# Reading a Binder Swap by Swap: A Strand-Rich Face of a DUF3060 Protein

Let's begin with the surface. The target is a DUF3060 domain-containing protein from Dokdonella, and the sequence shown may be just one domain of it. The binder covers a face built mostly from neighboring strands, with a few loop residues at the edges. Greasy side chains run through the middle, and polar and charged groups sit among and around them.

Target sequence: MQRHSLNAALLCLVLASGANTAAADDDAPLFVNTQEGSVDCDGHDVNVTSSNATLTFTGRCKGIYFIGTGTTATIESAELVQATGAGQRVTAKGKVSEVYLIGRDGQFEFEGVGALHLNGNASRVDAKTIDTIDAAGSRNTVHWSSGKPTINDMGSGNVLKPKS

The binder is a 78-residue minibinder, and this is where it started.

Starting design: MDFDFEEEEFERLLEEIKEKLENSDDENKELYEALYRSYQNLKALEKKGKPGPEEFKSFLKSMLNILRLLLKKIEAEQ

Modelled complex:
């Protein structure tokens, strides 16, 4: 009484197996709103809306985008870093191809930066190397340890110079 | 100007977020203000011819991206 139509269902399941293998999706960004902990980027874009958090990002991040206030973050590797808000404190290892900073009173440390885009105010950036600096904001400080960035200072009161 | 539709989209999002800010906390209002001031600063510099078209586009695309993220943040908190 109970088993009579199961055989046809099993046959359909076998045929559907091949279709499932085509549905991989690895484009979705990670969303992070936690106050503390470690996040494995795993090659994804990462959106961080946390504030007053302490976060560690491991693995290879694609783009990582911070919006909030007062978060301290350490990043093992990222292609792009964007930080918006007040009091953000971000450290990244390796070379970050593009960095975009908006807001105020931030503190950022990098080993290397391709293009630094400053449209924030009163923020500090320290790096070993920076290839280019586009500074549209004001009263920012940028120091680098080696190399000679190409500088386009469109703002006012910025201090863009090598470390002594 | 070849960026009219991108600027129009940015300004539309600013208005949408502004309407939602009435019931939002001071943090989101400050984030909105930072983005608004950064946009106005870039437009003022553009009038002086300082950023080239590609540099202005790069800033604007970055700001559009983060403005969308601000909207998501506000909506998640309401």

Its second and third helices, with the loop between them, made all the contacts. In helix 2, the binder's L31 and L35 covered the target's I67, T84 and I102, while E30 paired with the target's R104. In helix 3, L69, L70 and I66 lay over the target's I67 and its neighbors. At the far end, the binder's L45, K50 and P51 met the target's M154.

Structures and verdicts alike are computed: every statement about binding is a prediction drawn from a modelled interface, and nothing was measured. Each design was compared with the baseline, the best design so far. Each heading names the swaps, so pause there and guess.

## L31I + I66Y

This design changed two greasy positions, one on each helix, and ranked far worse. The baseline stayed as it was. The binder's I66 had rested against the target's I67, Q82 and T84. Y66 gained hydrogen bonds to the target's backbone at Q82 and A83 but left I67. I31 no longer reached the target's T84. Perhaps the larger, more polar tyrosine suited this greasy patch poorly, though the two swaps can't be separated.

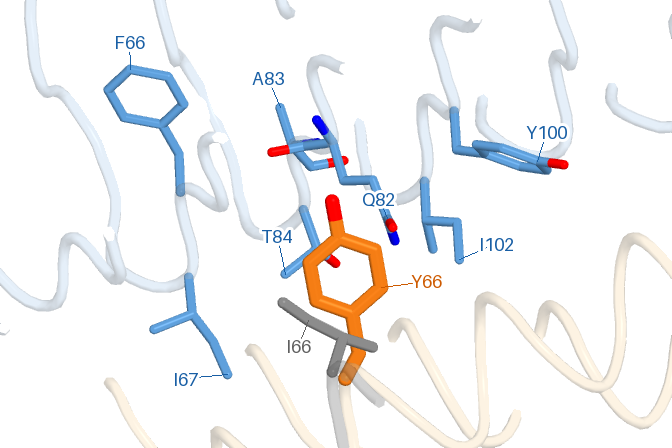
Close-up of I66Y, with the old side chain in gray, the new one in orange, and the target's residues, including I67, Q82 and T84, in blue. Throughout, dashed lines are the polar contacts of just the one model drawn; the text goes by what most predictions agree on, which may be fewer bonds.

## L45N

Here a single swap near the end of helix 2 was predicted to bind far more weakly, so the baseline held. The binder's L45 had covered the target's A136 and M154; N45 kept only M154. Nearby, the binder's N41 also lost its hydrogen bonds to the target's N119 and A136. A likely reason is polarity: asparagine is a poor partner for a greasy pair like alanine and methionine.

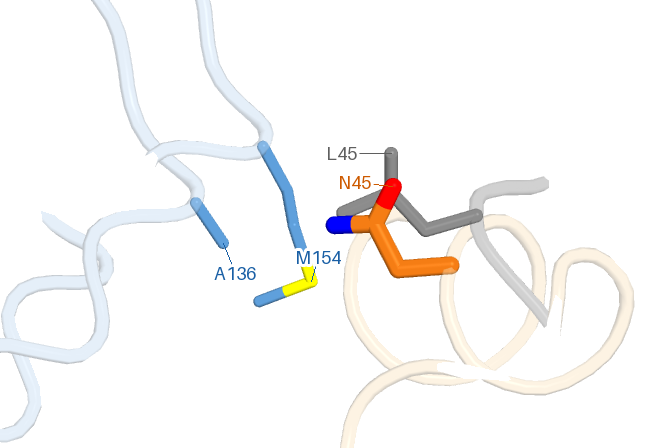
Close-up of L45N beside the target's A136 and M154.

## E30H

This helix 2 swap came out behind in the prediction, and the baseline was kept. The binder's E30 had formed a salt bridge with the target's R104. H30 made no steady contact with the target at all. The simplest inference is charge: glutamate is negative and arginine positive, while histidine is mostly neutral near physiological pH and offers no such attraction.

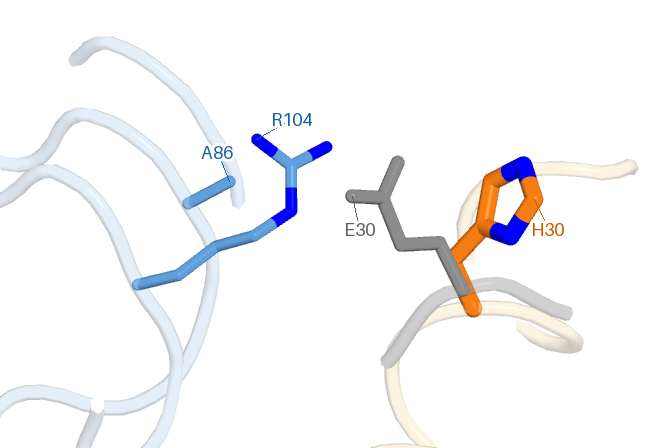
Close-up of E30H, with the target's A86 and R104.

## L35I + K73F

One swap sat in the middle of helix 2, the other near the end of helix 3. Together they ranked far worse, and the baseline didn't move. Before, the binder's L35 touched the target's T84 and I102, and K73 lay against the target's T49. Afterwards the model gave no trustworthy placement of the binder, so there are no new contacts to interpret. Neither swap can be singled out.

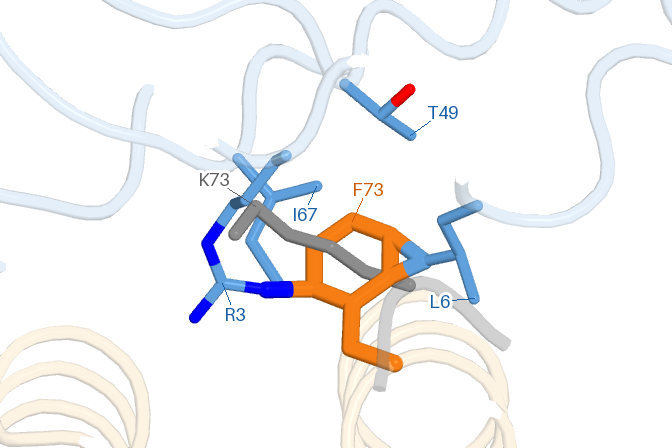
Close-up of K73F, with the target's R3, L6, T49 and I67.

## L42E

Swapping this helix 2 leucine for glutamate left the design far behind in the prediction; the baseline remained. The binder's L42 had rested on the target's N119. E42 did find partners, hydrogen bonding to the target's H117 and N119, yet the binder's E27 lost its bond to the backbone of the target's T69. One possible reason is that burying a charged group costs more than those new bonds repay.

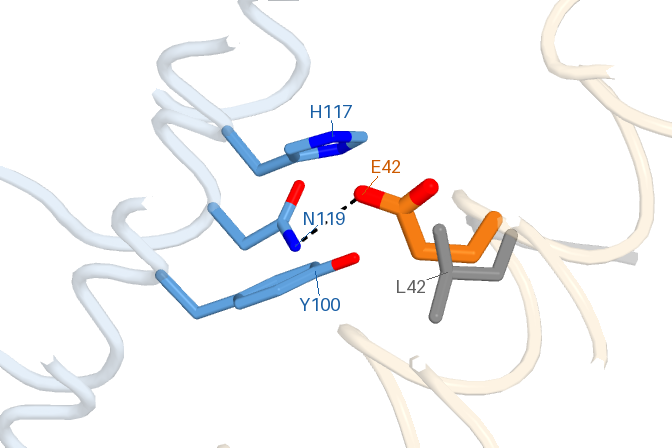
Close-up of L42E near the target's Y100, H117 and N119, with the old binder laid onto the new pose.

## L69T

This helix 3 design was predicted to bind far more weakly, and the baseline carried on. The binder's L69 had spanned the target's N47, T49 and I67. The shorter T69 touched only I67. Size and polarity offer a plausible explanation: threonine is smaller and less greasy than leucine, so it covers less of this patch.

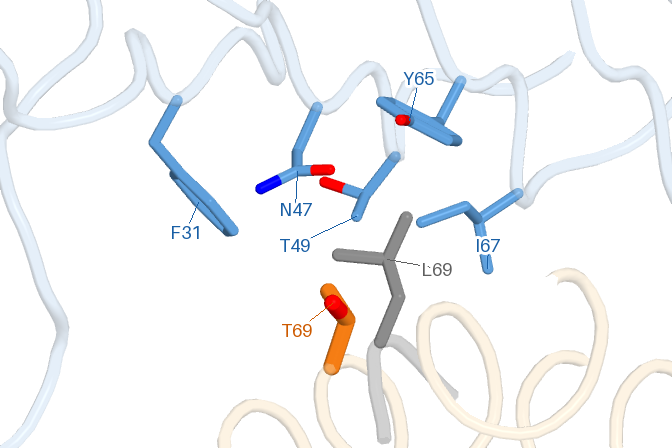
Close-up of L69T, with the target's F31, N47, T49, Y65 and I67.

## S38A + N65I

One swap fell in helix 2 and one in helix 3, and the pair ranked better, so this design became the new baseline. The binder's S38 had bonded to the target's N119 through both its backbone and its side chain. A38 kept the backbone bond and now touched the target's I102. N65 had made no steady contact, whereas I65 lay against the target's Y65. Both changes put greasy surface beside greasy or aromatic neighbors, which may have helped, but the credit can't be divided.

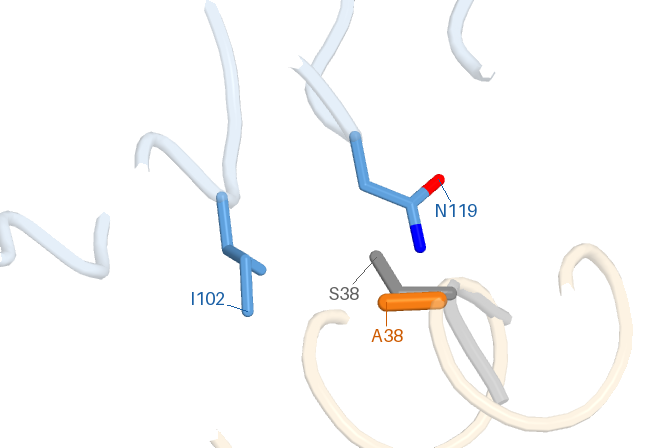
Close-up of S38A beside the target's I102 and N119.

## A38N + L45F + E55G

Three swaps, two in helix 2 and one at the start of helix 3, came out far behind the new baseline, which stayed in place. N38 touched the target's I102 and N119 and hydrogen bonded to N119. F45 still covered the target's A136 and M154, as L45 had. The binder's E55 had bonded to the target's H117 and sat close to D134, but G55 touched nothing steadily. Glycine has no side chain to offer, which may be part of the story; the trio can't be untangled.

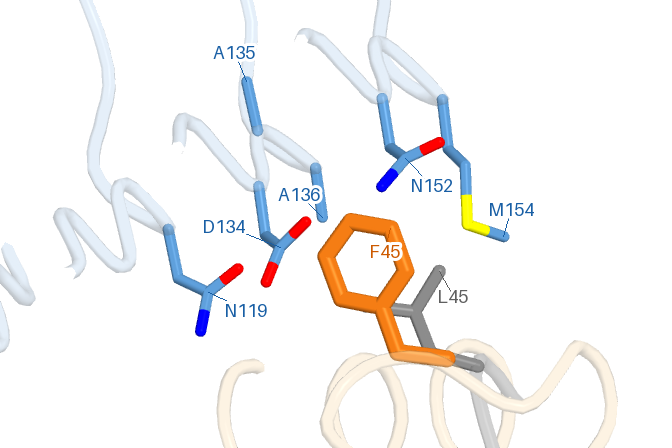
Close-up of L45F near target residues including N119, A136 and M154, with the old binder laid onto the new pose.

## E55K

Reversing the charge at this helix 3 position made almost no difference: the design ranked about level with the baseline, which was retained. The binder's E55 had hydrogen bonded to the target's H117 while sitting near D134, a residue of like charge. K55 formed a salt bridge with D134 but gave up the bond to H117. Perhaps the gain and the loss roughly cancelled.

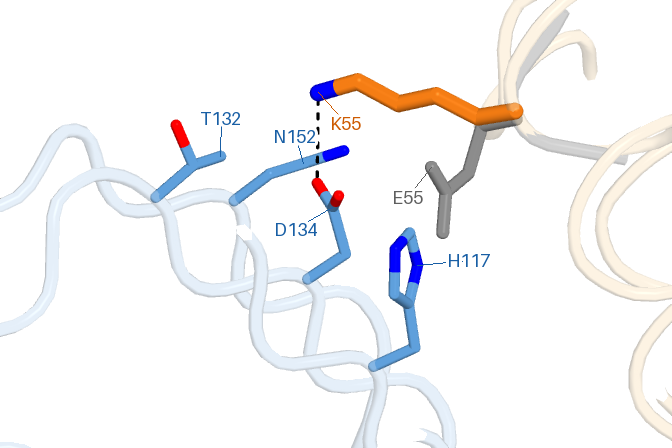
Close-up of E55K, with the target's H117, T132, D134 and N152.

## L42M + L69W

This design altered a leucine on each helix and was predicted to bind far more weakly; the baseline was unchanged. M42 made only slight contact with the target's H117 and N119. W69 reached the target's F31, T49 and I67 but no longer touched N47. The whole binder also shifted, and its E27 lost its hydrogen bonds to the target's T69. Tryptophan's bulk may have been hard to fit, but the paired swap leaves that open.

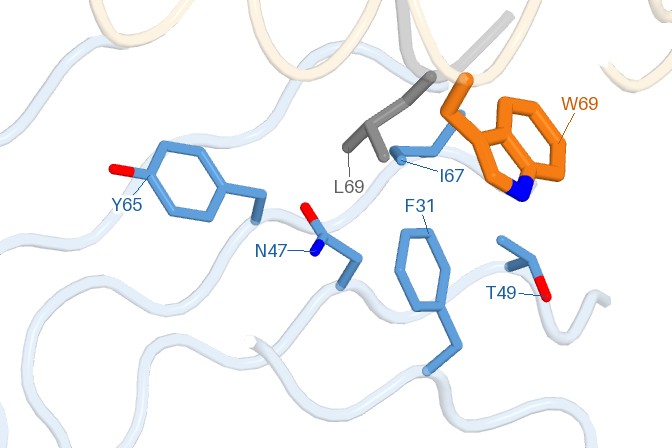
Close-up of L69W, with the target's F31, N47, T49, Y65 and I67.

## E30D + L31F + K73I

Two swaps in helix 2 and one near the end of helix 3 made a design that ranked far worse, leaving the baseline as it was. The binder's E30 had paired with the target's R104, L31 had covered I67 and G68, and K73 had only grazed T49. The new model didn't place the binder reliably, so the contacts can't say which swap did the damage.

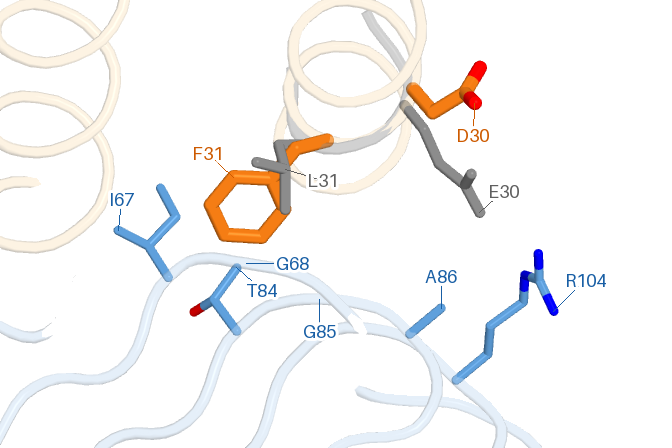
Close-up of L31F and E30D, with target residues including I67, T84 and R104, the variant laid onto the earlier design's pose.

## A38D + L45M

Both swaps were in helix 2, and together they fell far behind in the prediction. The baseline stood. Oddly, D38 kept A38's contact with the target's I102 and its backbone bond to N119, and M45 still covered A136 and M154. The one listed loss was the binder's E55 moving off the target's D134. These contacts don't explain so large a drop.

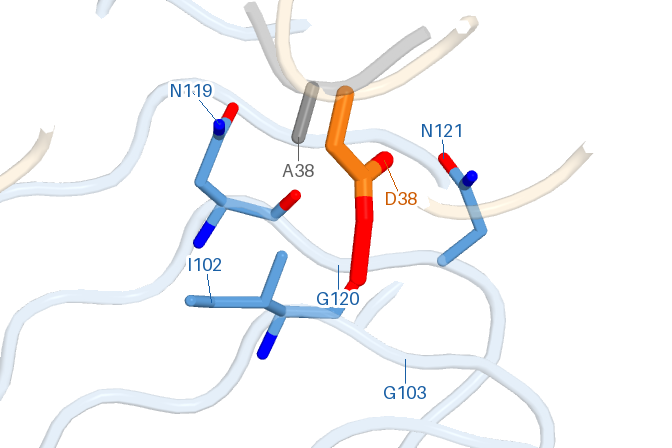
Close-up of A38D, with target residues including I102 and N119.

## A34I + F59S + A76L

With one swap in helix 2 and two in helix 3, this design came out ahead and became the baseline. The binder's A34 had barely met the target's I102 and G103; I34 covered both, plus G85. F59 had leaned on the target's H117, L118 and N119, while S59 made only light contact with Y100 and H117. L76, like A76, touched nothing steadily. The larger greasy side chain at 34 may have filled space better, but no design tested it alone.

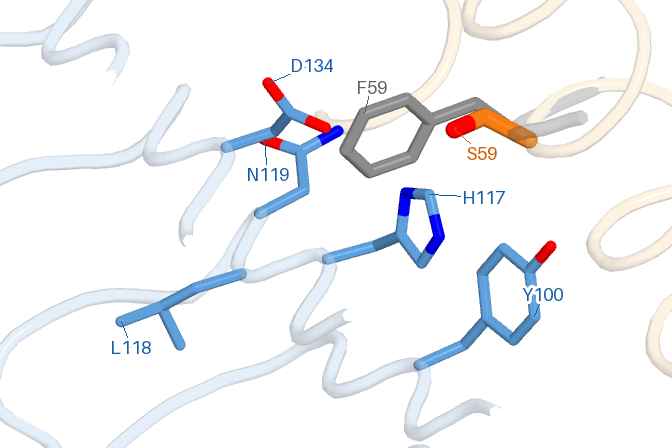
Close-up of F59S, with target residues including Y100, H117 and N119.

## S62A

This small trim in helix 3 left the predicted binding about the same, and the baseline was kept. The binder's S62 had rested against the target's Y100. A62 did so too, and its backbone formed a hydrogen bond to the target's Q82. Since alanine and serine are close in size, it's reasonable to infer that either can sit beside this tyrosine.

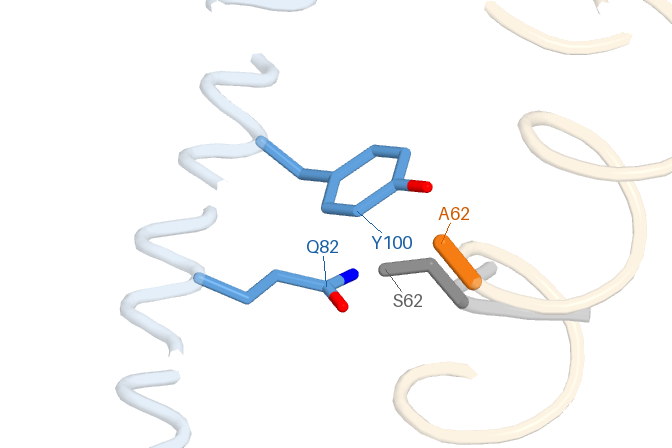
Close-up of S62A beside the target's Q82 and Y100.

## I66A

Back at position 66 in helix 3, this single swap ranked better and set a new baseline. The binder's I66 had touched the target's Y65, I67, Q82 and T84; A66 kept only T84. Elsewhere, the binder's S59 gained a hydrogen bond to the target's N119, and the backbone of S62 gained one to Q82. Perhaps a smaller side chain here let the neighbors settle more favorably, even with less direct contact.

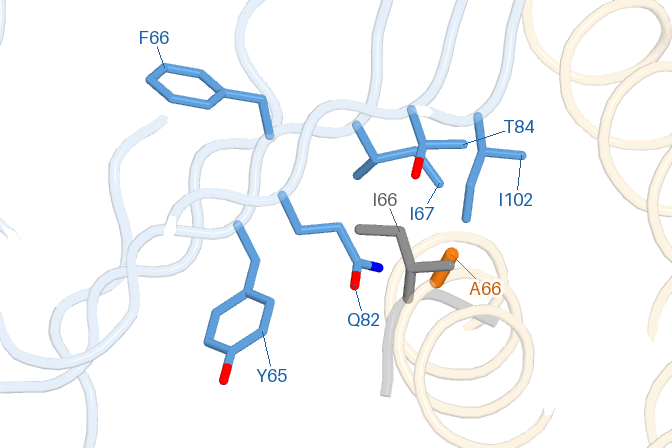
Close-up of I66A, with target residues including Y65, I67, Q82 and T84.

## S59L

A leucine at this helix 3 position neither helped nor hurt noticeably in the prediction, so the baseline stayed. The binder's S59 had hydrogen bonded to the target's N119. L59 lost that bond and lay against the same residue instead. One polar contact was exchanged for one greasy contact, which may be why the two designs ranked so close.

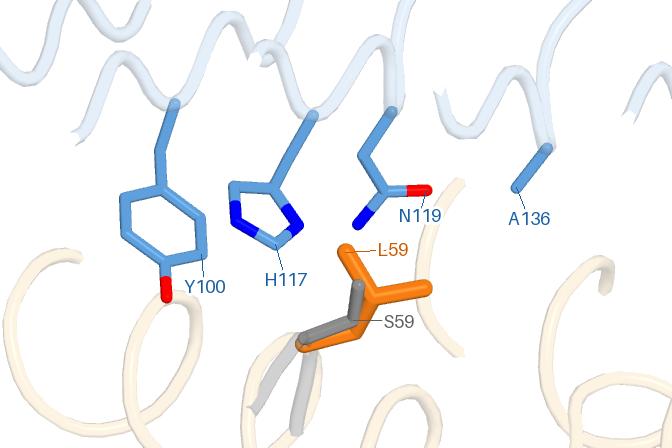
Close-up of S59L, with the target's Y100, H117, N119 and A136.

## I34F + L42F + K50R

Two swaps in helix 2 and one in the following loop left the design level with the baseline, which was retained. F34 traded the target's I102 for A86 and R104 while keeping G85 and G103. F42 covered the target's N119 and A136, where L42 had barely met N119. R50 kept K50's contact with M154 and added hydrogen bonds to N152 and the backbone of D153. Those extra contacts brought no clear predicted gain, and opposing effects could be hidden in the mix.

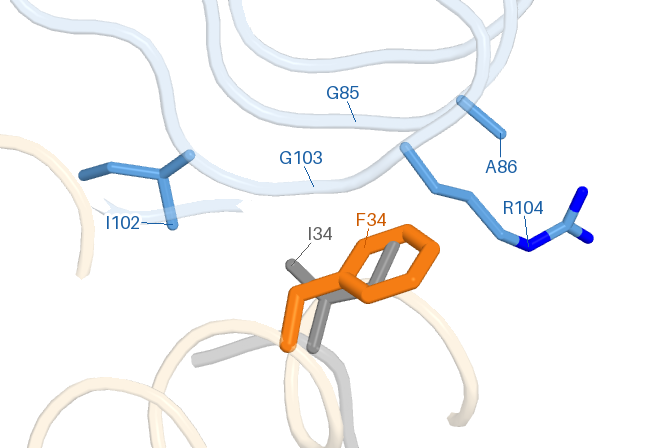
Close-up of I34F, with the target's G85, A86, I102, G103 and R104.

## Where the design ended up

The best design was the one reached with I66A. It carried A34I, S38A, F59S, N65I, I66A and A76L, and was predicted to bind far more tightly than the starting design.

Final design: MDFDFEEEEFERLLEEIKEKLENSDDENKELYEILYRAYQNLKALEKKGKPGPEEFKSSLKSMLIALRLLLKKIELEQ

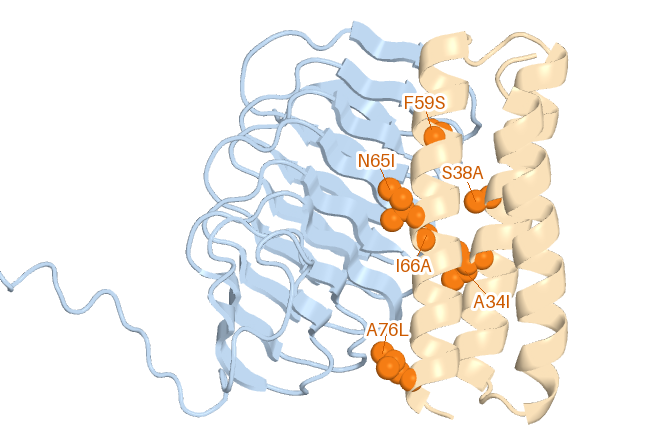
The whole final complex, with the target in pale blue, the binder in pale orange, and side chains that differ from the start as orange spheres.

## What this target wants from a binder

The predictions favor a greasy core that fits closely. Leucine at binder positions 42, 45 and 69 is the sensible default. Glutamate at 42, asparagine at 45 and threonine at 69 each ranked far worse alone. Phenylalanine at 42 was tolerated in a mixed design. L31 and L35 also cover the center, but their replacements were tested only in combination, so the case for keeping them is weaker.

Size matters by position. At 66, facing the target's T84, small alanine was favored over isoleucine; tyrosine did badly, though alongside another swap. At 34, near the target's G85 and G103, isoleucine arrived in a better design, and phenylalanine later held level in a mixed one. Isoleucine at 65, near the target's Y65, and alanine at 38 improved the prediction as a pair.

For charge, keep glutamate at 30, facing the target's R104. Position 55 is more forgiving, since glutamate and lysine ranked alike near the target's H117 and D134. Positions 59 and 62 also tolerated the single swaps tested there.

Above all, avoid putting polar or charged groups into the greasy core just to gain a hydrogen bond, and don't assume more contacts mean tighter predicted binding. I66A touched less of the target and still ranked better.